Student: The target is an antibiotic biosynthesis monooxygenase from an unclassified Caulobacter: METRVAIQAAFAPLPGQEAQVETVLRRMVGFTRAEPGCRRYDLFRTEAGFLLHEVYDDQAALEAHRAAGYFADYRRDIVPLLAWPITVTALAPLDAAAGNAAVDGVFGG

The starting binder is a nanobody: EVQLVESGGGLVQAGGSLRLSCVASGITVSTSALAWYRQPPGNERDWVATIWKDKTYYADSVKGRFTVSRDNAKNTLYLQMNSLEPEDTATYYCWDKFNEIWGQGTLVTVSS

Predicted starting complex, target first:
Amino acid sequence: METRVAIQAAFAPLPGQEAQVETVLRRMVGFTRAEPGCRRYDLFRTEAGFLLHEVYDDQAALEAHRAAGYFADYRRDIVPLLAWPITVTALAPLDAAAGNAAVDGVFGG
Amino acid sequence: EVQLVESGGGLVQAGGSLRLSCVASGITVSTSALAWYRQPPGNERDWVATIWKDKTYYADSVKGRFTVSRDNAKNTLYLQMNSLEPEDTATYYCWDKFNEIWGQGTLVTVSS
């Protein structure tokens, strides 16, 4: 049984700020995927804007992600560009494929 | 402590104008990311306008009729609402994006 932590974050950019929001999120993809405790960090475009699907080893890994200097930079840069607060939803996996997470073990610290 | 206090709401006839105020304490309005939202009766809260640095942004439904501005000396955010329509009836909230603090709201009722 996996005890991993999964979340979803949804972003609704202000009109005309979609490209800037994407730029900030792509930087976060690069930094976050290099974290030893990050198992998945996928960025999607949605009709309302953007969505991240994130999976971490455990709660401590998520807290380490949120404590990183680049996390603070990202929130400072992105929050003014949004029409709505970042919507974070906790996810409890019911049936999740493990294949890609196993391959990602290469990112060890 | 960050506090935002809205005022200036009331009853106004369609086609009329109203100016809302949001007095801030614990932050400096000129360096904050501030926004107006509204919640029509029985509906969810909707974004209205944002001011950040020297730029302003508006929802399509209010563009051209509403103007967000600030008075740095009074540490106050304003929403000037012109050409009001019954659909503008709502409780209006001021919101500080960085601190995630809402004001208490001020009710605007636009009658036919």
């Amino acid at each position: 049984m996996e005890t991993r932590v999964a979340i979803q974050a949804a972003f609704a950019p202000l009109p005309g700020q979609e490209a800037q929001v994407e730029t900030v999120l792509r930087r976060m993809v690069g930094f976050t995927r290099a974290e030893p405790g990050c198992r998945r960090y996928d960025l999607f475009r949605t009709e309302a804007g953007f969505l991240l699907h994130e999976v971490y080893d455990d709660q401590a890994a998520l807290e380490a992600h949120r404590a990183a200097g680049y996390f603070a930079d990202y929130r400072r840069d992105i929050v003014p560009l949004l029409a709505w607060p970042i919507t974070v939803t906790a996810l409890a996996p019911l049936d999740a494929a493990a294949g890609n997470a196993a391959v990602d073990g290469v990112f060890g610290g | 402590e960050v506090q935002l206090v809205e005022s200036g709401g009331g009853l106004v006839q369609a086609g009329g104008s109203l100016r809302l105020s949001c007095v801030a304490s614990g932050i400096t309005v000129s360096t904050s990311a501030l926004a107006w939202y509204r919640q029509p009766p029985g509906n969810e809260r909707d974004w209205v306008a944002t001011i950040w640095k020297d730029k302003t942004y508006y929802a399509d439904s209010v563009k051209g009729r509403f103007t967000v501005s600030r008075d740095n000396a009074k540490n106050t955010l304003y929403l000037q609402m012109n050409s009001l329509e019954p659909e503008d009836t709502a409780t209006y909230y001021c919101w500080d994006k960085f601190n995630e603090i809402w004001g208490q709201g001020t009710l605007v009722t636009v009658s036919s």

How does it sit?

Tutor: Numbering each chain sequentially, without an antibody scheme, the binder's A33, W52 and F98 gather around the target's helical P80. F98 also meets target R76, and E100 forms a salt bridge with target R75. Binder W47, T50 and Y57 cover the target's loop at L14. Along the target's L82 to P85 loop, binder Y37, R45 and W95 provide packing, while Y37 and K97 hydrogen-bond to the backbone. These structures and all the shifts in binding we discuss come from computation, not experiment.

Student: Call the best design so far the parent. What do Y58W in CDR2 and W95F in CDR3 do?

Tutor: They are expected to help, and this variant becomes the parent. The smaller F95 ring still rests on target P85, position 58 gives up a glancing contact with target P15, and binder K97 gains packing against target P80. Neither change can be credited alone.

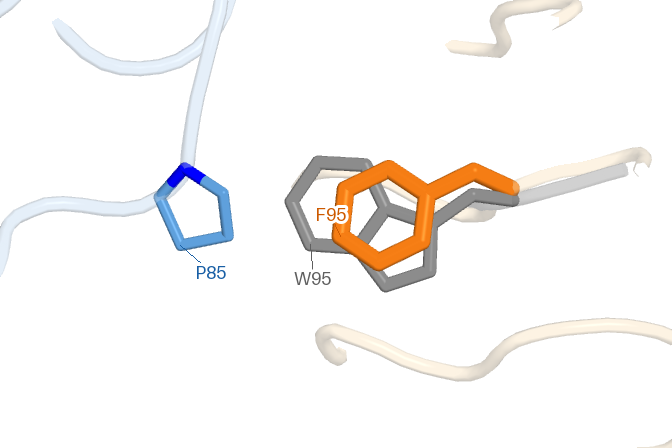
W95F beside target P85, with the old side chain gray, the new one orange and the target blue. Here and below, any dashes link polar atoms that lie close in one sampled model; only those that persist from model to model count as bonds in the text.

Student: What about W52F in CDR2 with F98Y in CDR3?

Tutor: Predicted binding is about the same, so the parent stays. F52 still covers target P80, and Y98 keeps its packing while adding a hydrogen bond to the target's R76 backbone. The changes could each be neutral, or could cancel.

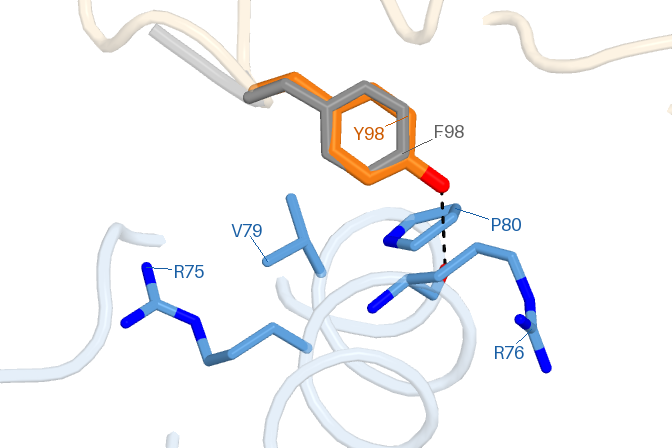
F98Y with target R75, R76, V79 and P80.

Student: And T50W, W52I and Y57Q, all in CDR2?

Tutor: That variant is far less likely to bind, by the model. The old residues touch target L14, P80 and Q17, but the new design has no reliable placement. Crowding at 50 or the loss of two aromatic side chains might be responsible.

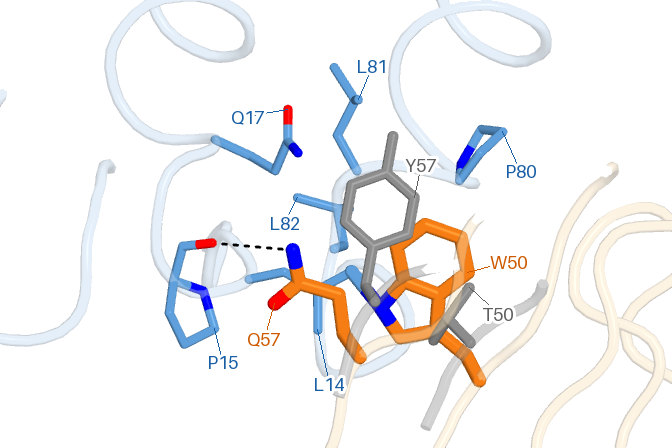
T50W and Y57Q near target L14, P15, Q17 and P80.

Student: How does K97L in CDR3 fare?

Tutor: It is computed to be unfavorable. Leucine still lies against target V79 and P80, but lacks the amino group that bonds to the backbone of target P80 and L82. Its short, branched chain may offer too little in return.

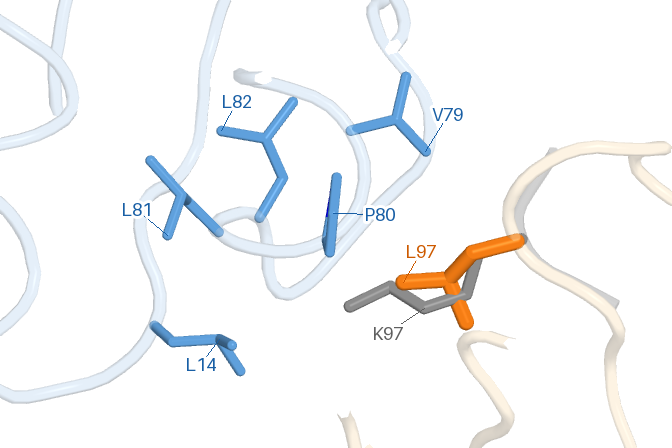
K97L beside target V79, P80 and L82.

Student: What does A33V do in CDR1?

Tutor: It is expected to hurt badly. Alanine sits directly against target P80, and with valine no convincing complex emerges. I infer that there is little room for two more methyl groups.

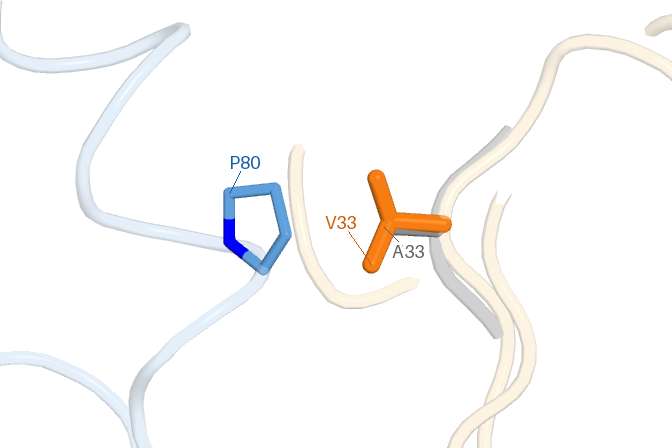
A33V facing target P80.

Student: And Y57W in CDR2?

Tutor: This variant is expected to be a stronger binder and becomes the parent. Tryptophan keeps tyrosine's contacts with target L14 and Q17, reaches target P15 and hydrogen-bonds to its backbone. A broader ring system carrying an NH donor seems to suit this loop.

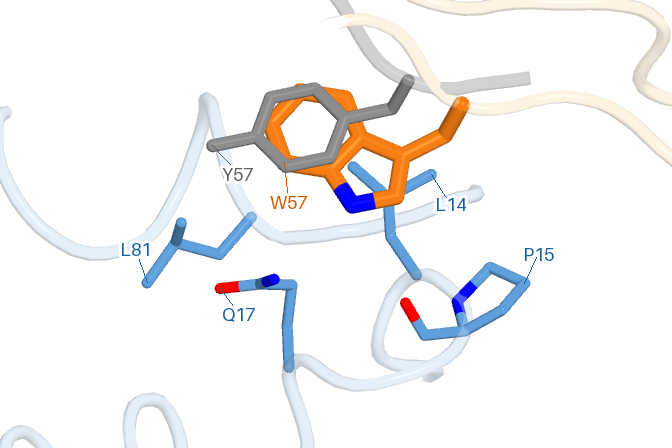
Y57W against target L14, P15 and Q17.

Student: Suppose A33V comes with F98I?

Tutor: The pair is computed to be strongly unfavorable. Both old residues touch target P80, whereas the variant's position is uncertain. A33V did similar damage alone, so this says little about isoleucine.

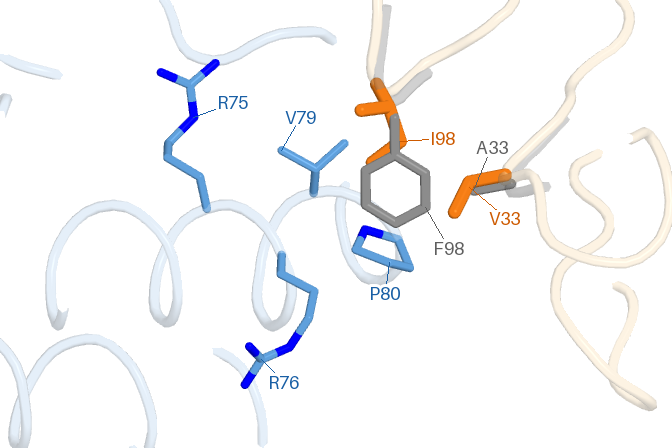
F98I and A33V around target R76, V79 and P80.

Student: What about F95R, F98V and E100D in CDR3?

Tutor: They are expected to hurt greatly, leaving no dependable docking. The parent's E100 only grazes target R75, so removing the rings that cover target P85 and the helical R76, V79 and P80 seems the likelier cause.

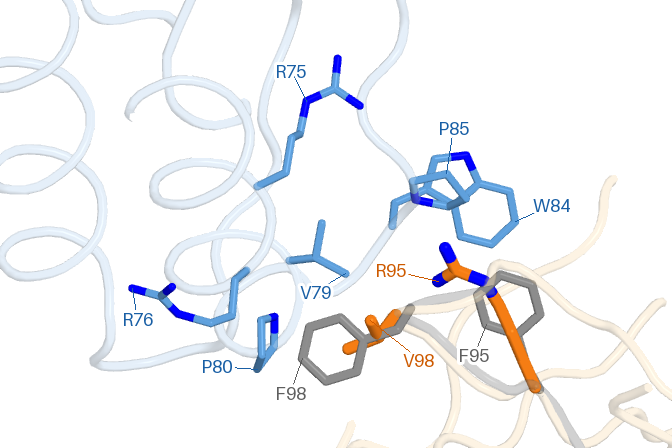
F98V and F95R near target R76, P80, W84 and P85.

Student: How does K97M compare with the parent?

Tutor: It is computed to be roughly neutral and is not kept. Lysine's hydrogen bonds to the target backbone vanish, and methionine only brushes target V79, L82, W84 and P85. Those bonds therefore appear dispensable, though the contacts don't explain why methionine fares better than leucine.

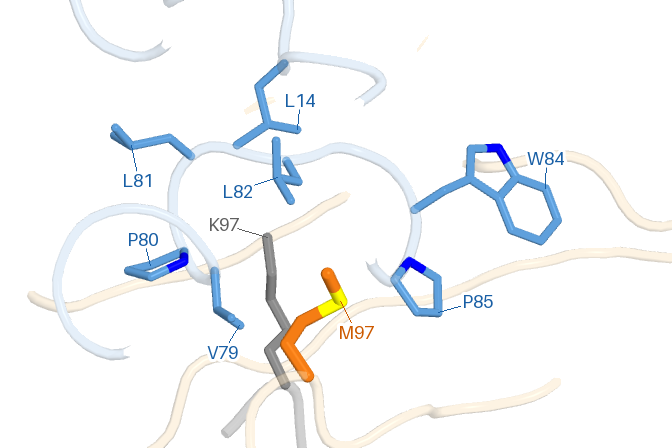
K97M among target V79, P80, L82, W84 and P85.

Student: And F98S?

Tutor: A much weaker binder is expected. Phenylalanine spreads across target R76, V79 and P80, while serine scarcely reaches V79. A small polar side chain probably leaves that surface uncovered.

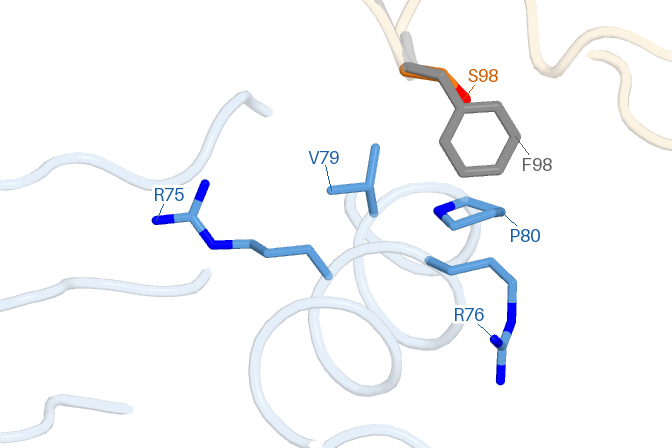
F98S opposite target R76, V79 and P80.

Student: What happens with A33Y and T50M?

Tutor: By the model, binding becomes far less likely. Two small residues, against target P80 and L14 respectively, grow larger, and no clear arrangement remains. Crowding at 33 would fit the valine result, although methionine may contribute.

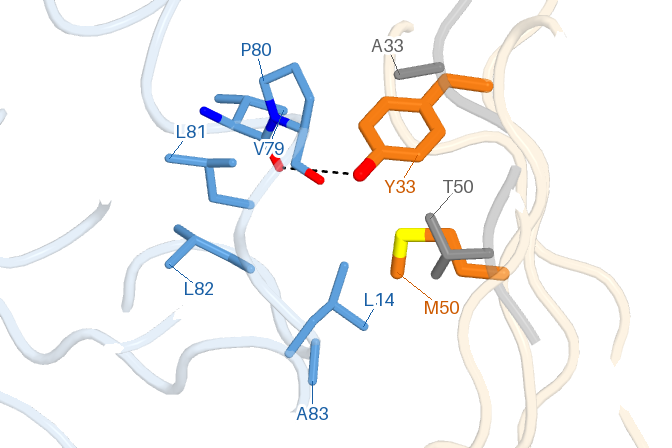
A33Y and T50M near target L14 and P80.

Student: What about reverting with W57Y while adding F98L?

Tutor: That is expected to hurt. Tyrosine loses the packing and hydrogen bond at target P15, undoing the earlier gain. Leucine holds target V79 and P80 but misses R76, at a cost we cannot separate out.

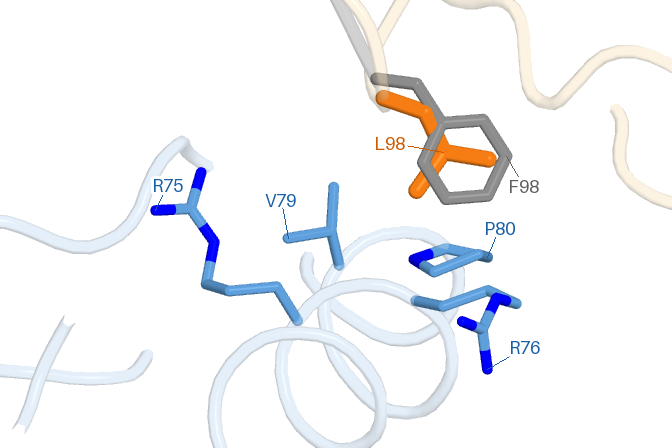
F98L beside target R76, V79 and P80.

Student: And W57L alone?

Tutor: It is computed to be highly unfavorable. Leucine touches target L14 and Q17 but loses both interactions with P15. Tyrosine has the same partners as leucine yet appears less costly, suggesting that a flat aromatic surface matters too.

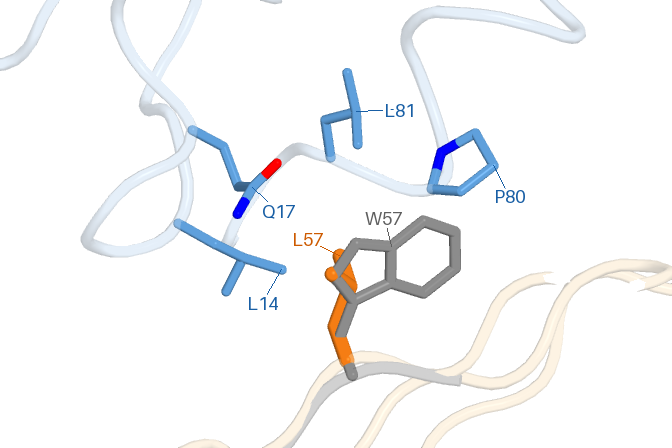
W57L by target L14 and Q17, with the old binder laid onto the new pose.

Student: What do T50P, W52Y and K97A do together?

Tutor: They are expected to give a far weaker binder. The nanobody docks differently, with these positions leaving target L14 and the P80 region for target R27, G30, F31 and Y70. Proline might distort the CDR2 strand, but its effect is not isolated.

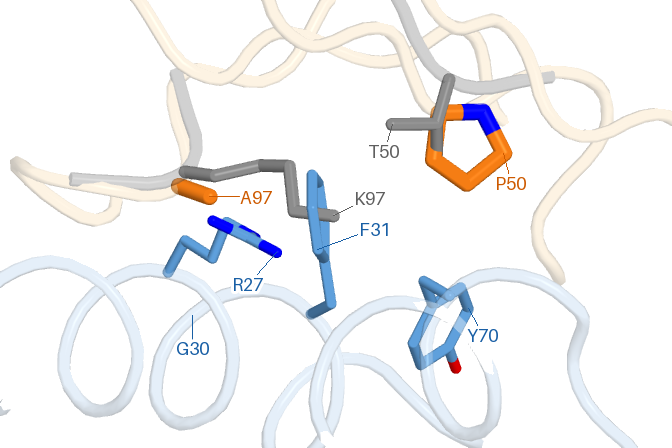
K97A and T50P with target R27, G30, F31 and Y70, the old binder overlaid on the new pose.

Student: How about W57V with F98S?

Tutor: This pair is expected to hurt severely, and the binder cannot be placed with confidence. It removes the rings covering both the target's P15 loop and its helical patch at P80, and F98S alone was already very costly.

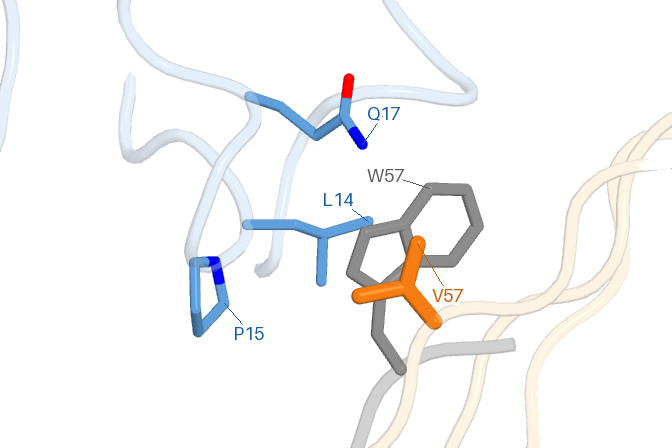
W57V near target L14, P15 and Q17.

Student: And F95R with E100T?

Tutor: The combination is computed to be very unfavorable. Neither new residue holds a contact, so position 95 no longer covers target P85. The binder shifts, parting its A33 from target P80, R45 from target W84 and W47 from target P15. Charged arginine plausibly makes a poor partner for the nonpolar P85 ring, though it never appears alone.

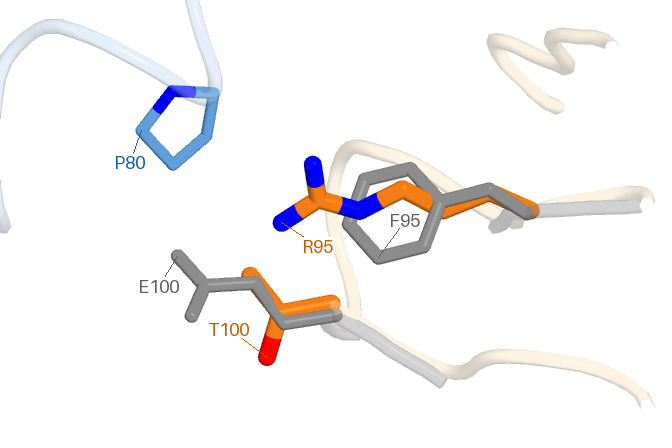
F95R and E100T with target P80, the old binder superimposed on the new pose.

Student: What about F95L, K97M and F98Y?

Tutor: Together they are computed to be favorable, giving a new parent. L95 keeps target P85 covered, M97 trades backbone hydrogen bonds for nonpolar contact with target W84 and P85, and Y98 adds a hydrogen bond to the target's R76 backbone. Binder W47 also gains target W84, and E100 gains target P85. Since K97M and F98Y each appeared in a neutral variant, the benefit may come from leucine or from the combination.

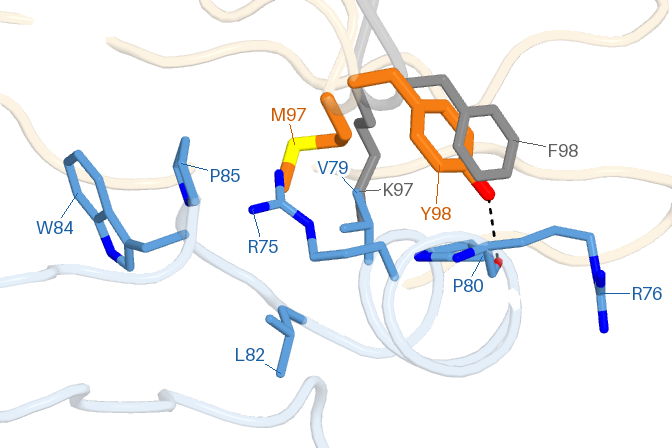
K97M and F98Y against target R76, P80, W84 and P85.

Student: From there, what do W57N, M97N and Y98S do?

Tutor: They make binding much less likely, by the model, with no trustworthy complex. Short polar side chains presumably cannot replace the broad packing on target P15, W84, P85 and P80.

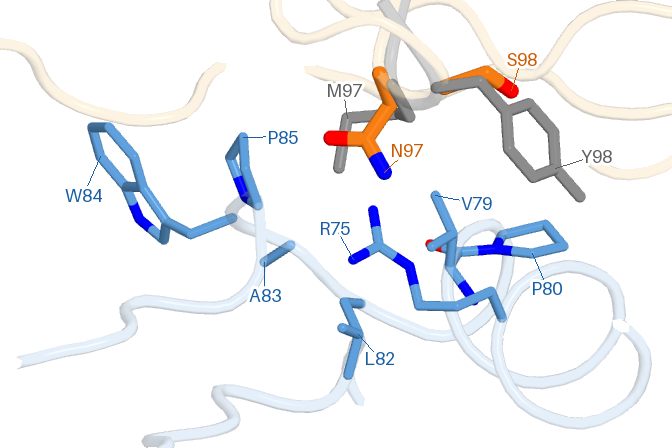
M97N and Y98S near target P80, W84 and P85, with the variant laid onto the earlier pose.

Student: And W57L on this parent?

Tutor: Again, it is expected to be a much weaker binder. Position 57 loses target P15, binder W47 loses target A83 and W84, and T50 loses target L14. New contacts from M97 to target V79 and P80, and from binder W102 to target W84, apparently do not compensate.

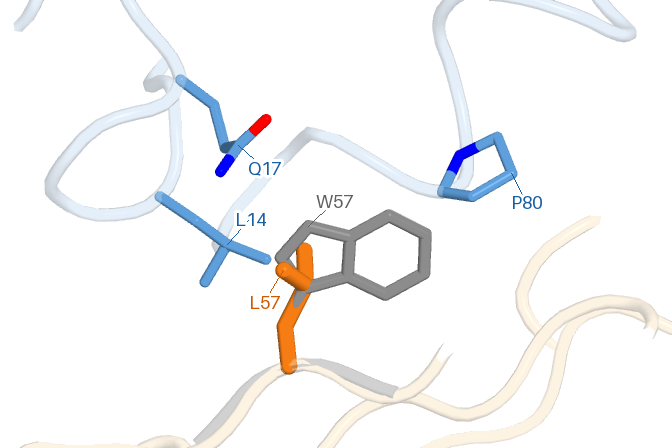
W57L near target L14, Q17 and P80, with the old binder overlaid on the new pose.

Student: Which design comes out best overall?

Tutor: The one carrying Y57W, Y58W, W95L, K97M and F98Y. Its interface is confidently modelled, and it is expected to be a far stronger binder than the start: EVQLVESGGGLVQAGGSLRLSCVASGITVSTSALAWYRQPPGNERDWVATIWKDKTWWADSVKGRFTVSRDNAKNTLYLQMNSLEPEDTATYYCLDMYNEIWGQGTLVTVSS

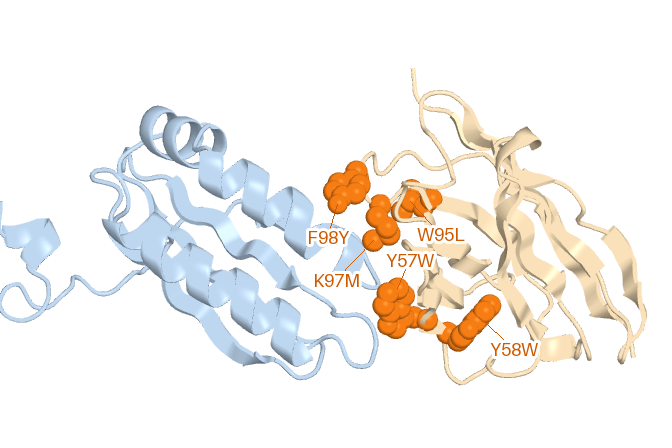
The final complex, with the target pale blue, the binder pale orange and side chains that differ from the start as orange spheres.

Student: So what does this target want from a binder?

Tutor: The predictions favor nonpolar cover over the target's P15, P80 and P85, supported by hydrogen bonds to its backbone. The clearest preferences in the binder are tryptophan at 57, a large ring such as phenylalanine or tyrosine at 98, and a small alanine at 33. Leucine at 95 and methionine at 97 suit the target's P85 region, at least alongside Y98. The best design also retains T50, W52 and the framework contacts from Y37, R45 and W47, though none is tested alone.

The predictions argue against bulk at 33, smaller side chains at 57, serine at 98 and leucine at 97. Less certainly, because these changes come only in combinations, they disfavor arginine at 95 and large residues or proline at 50.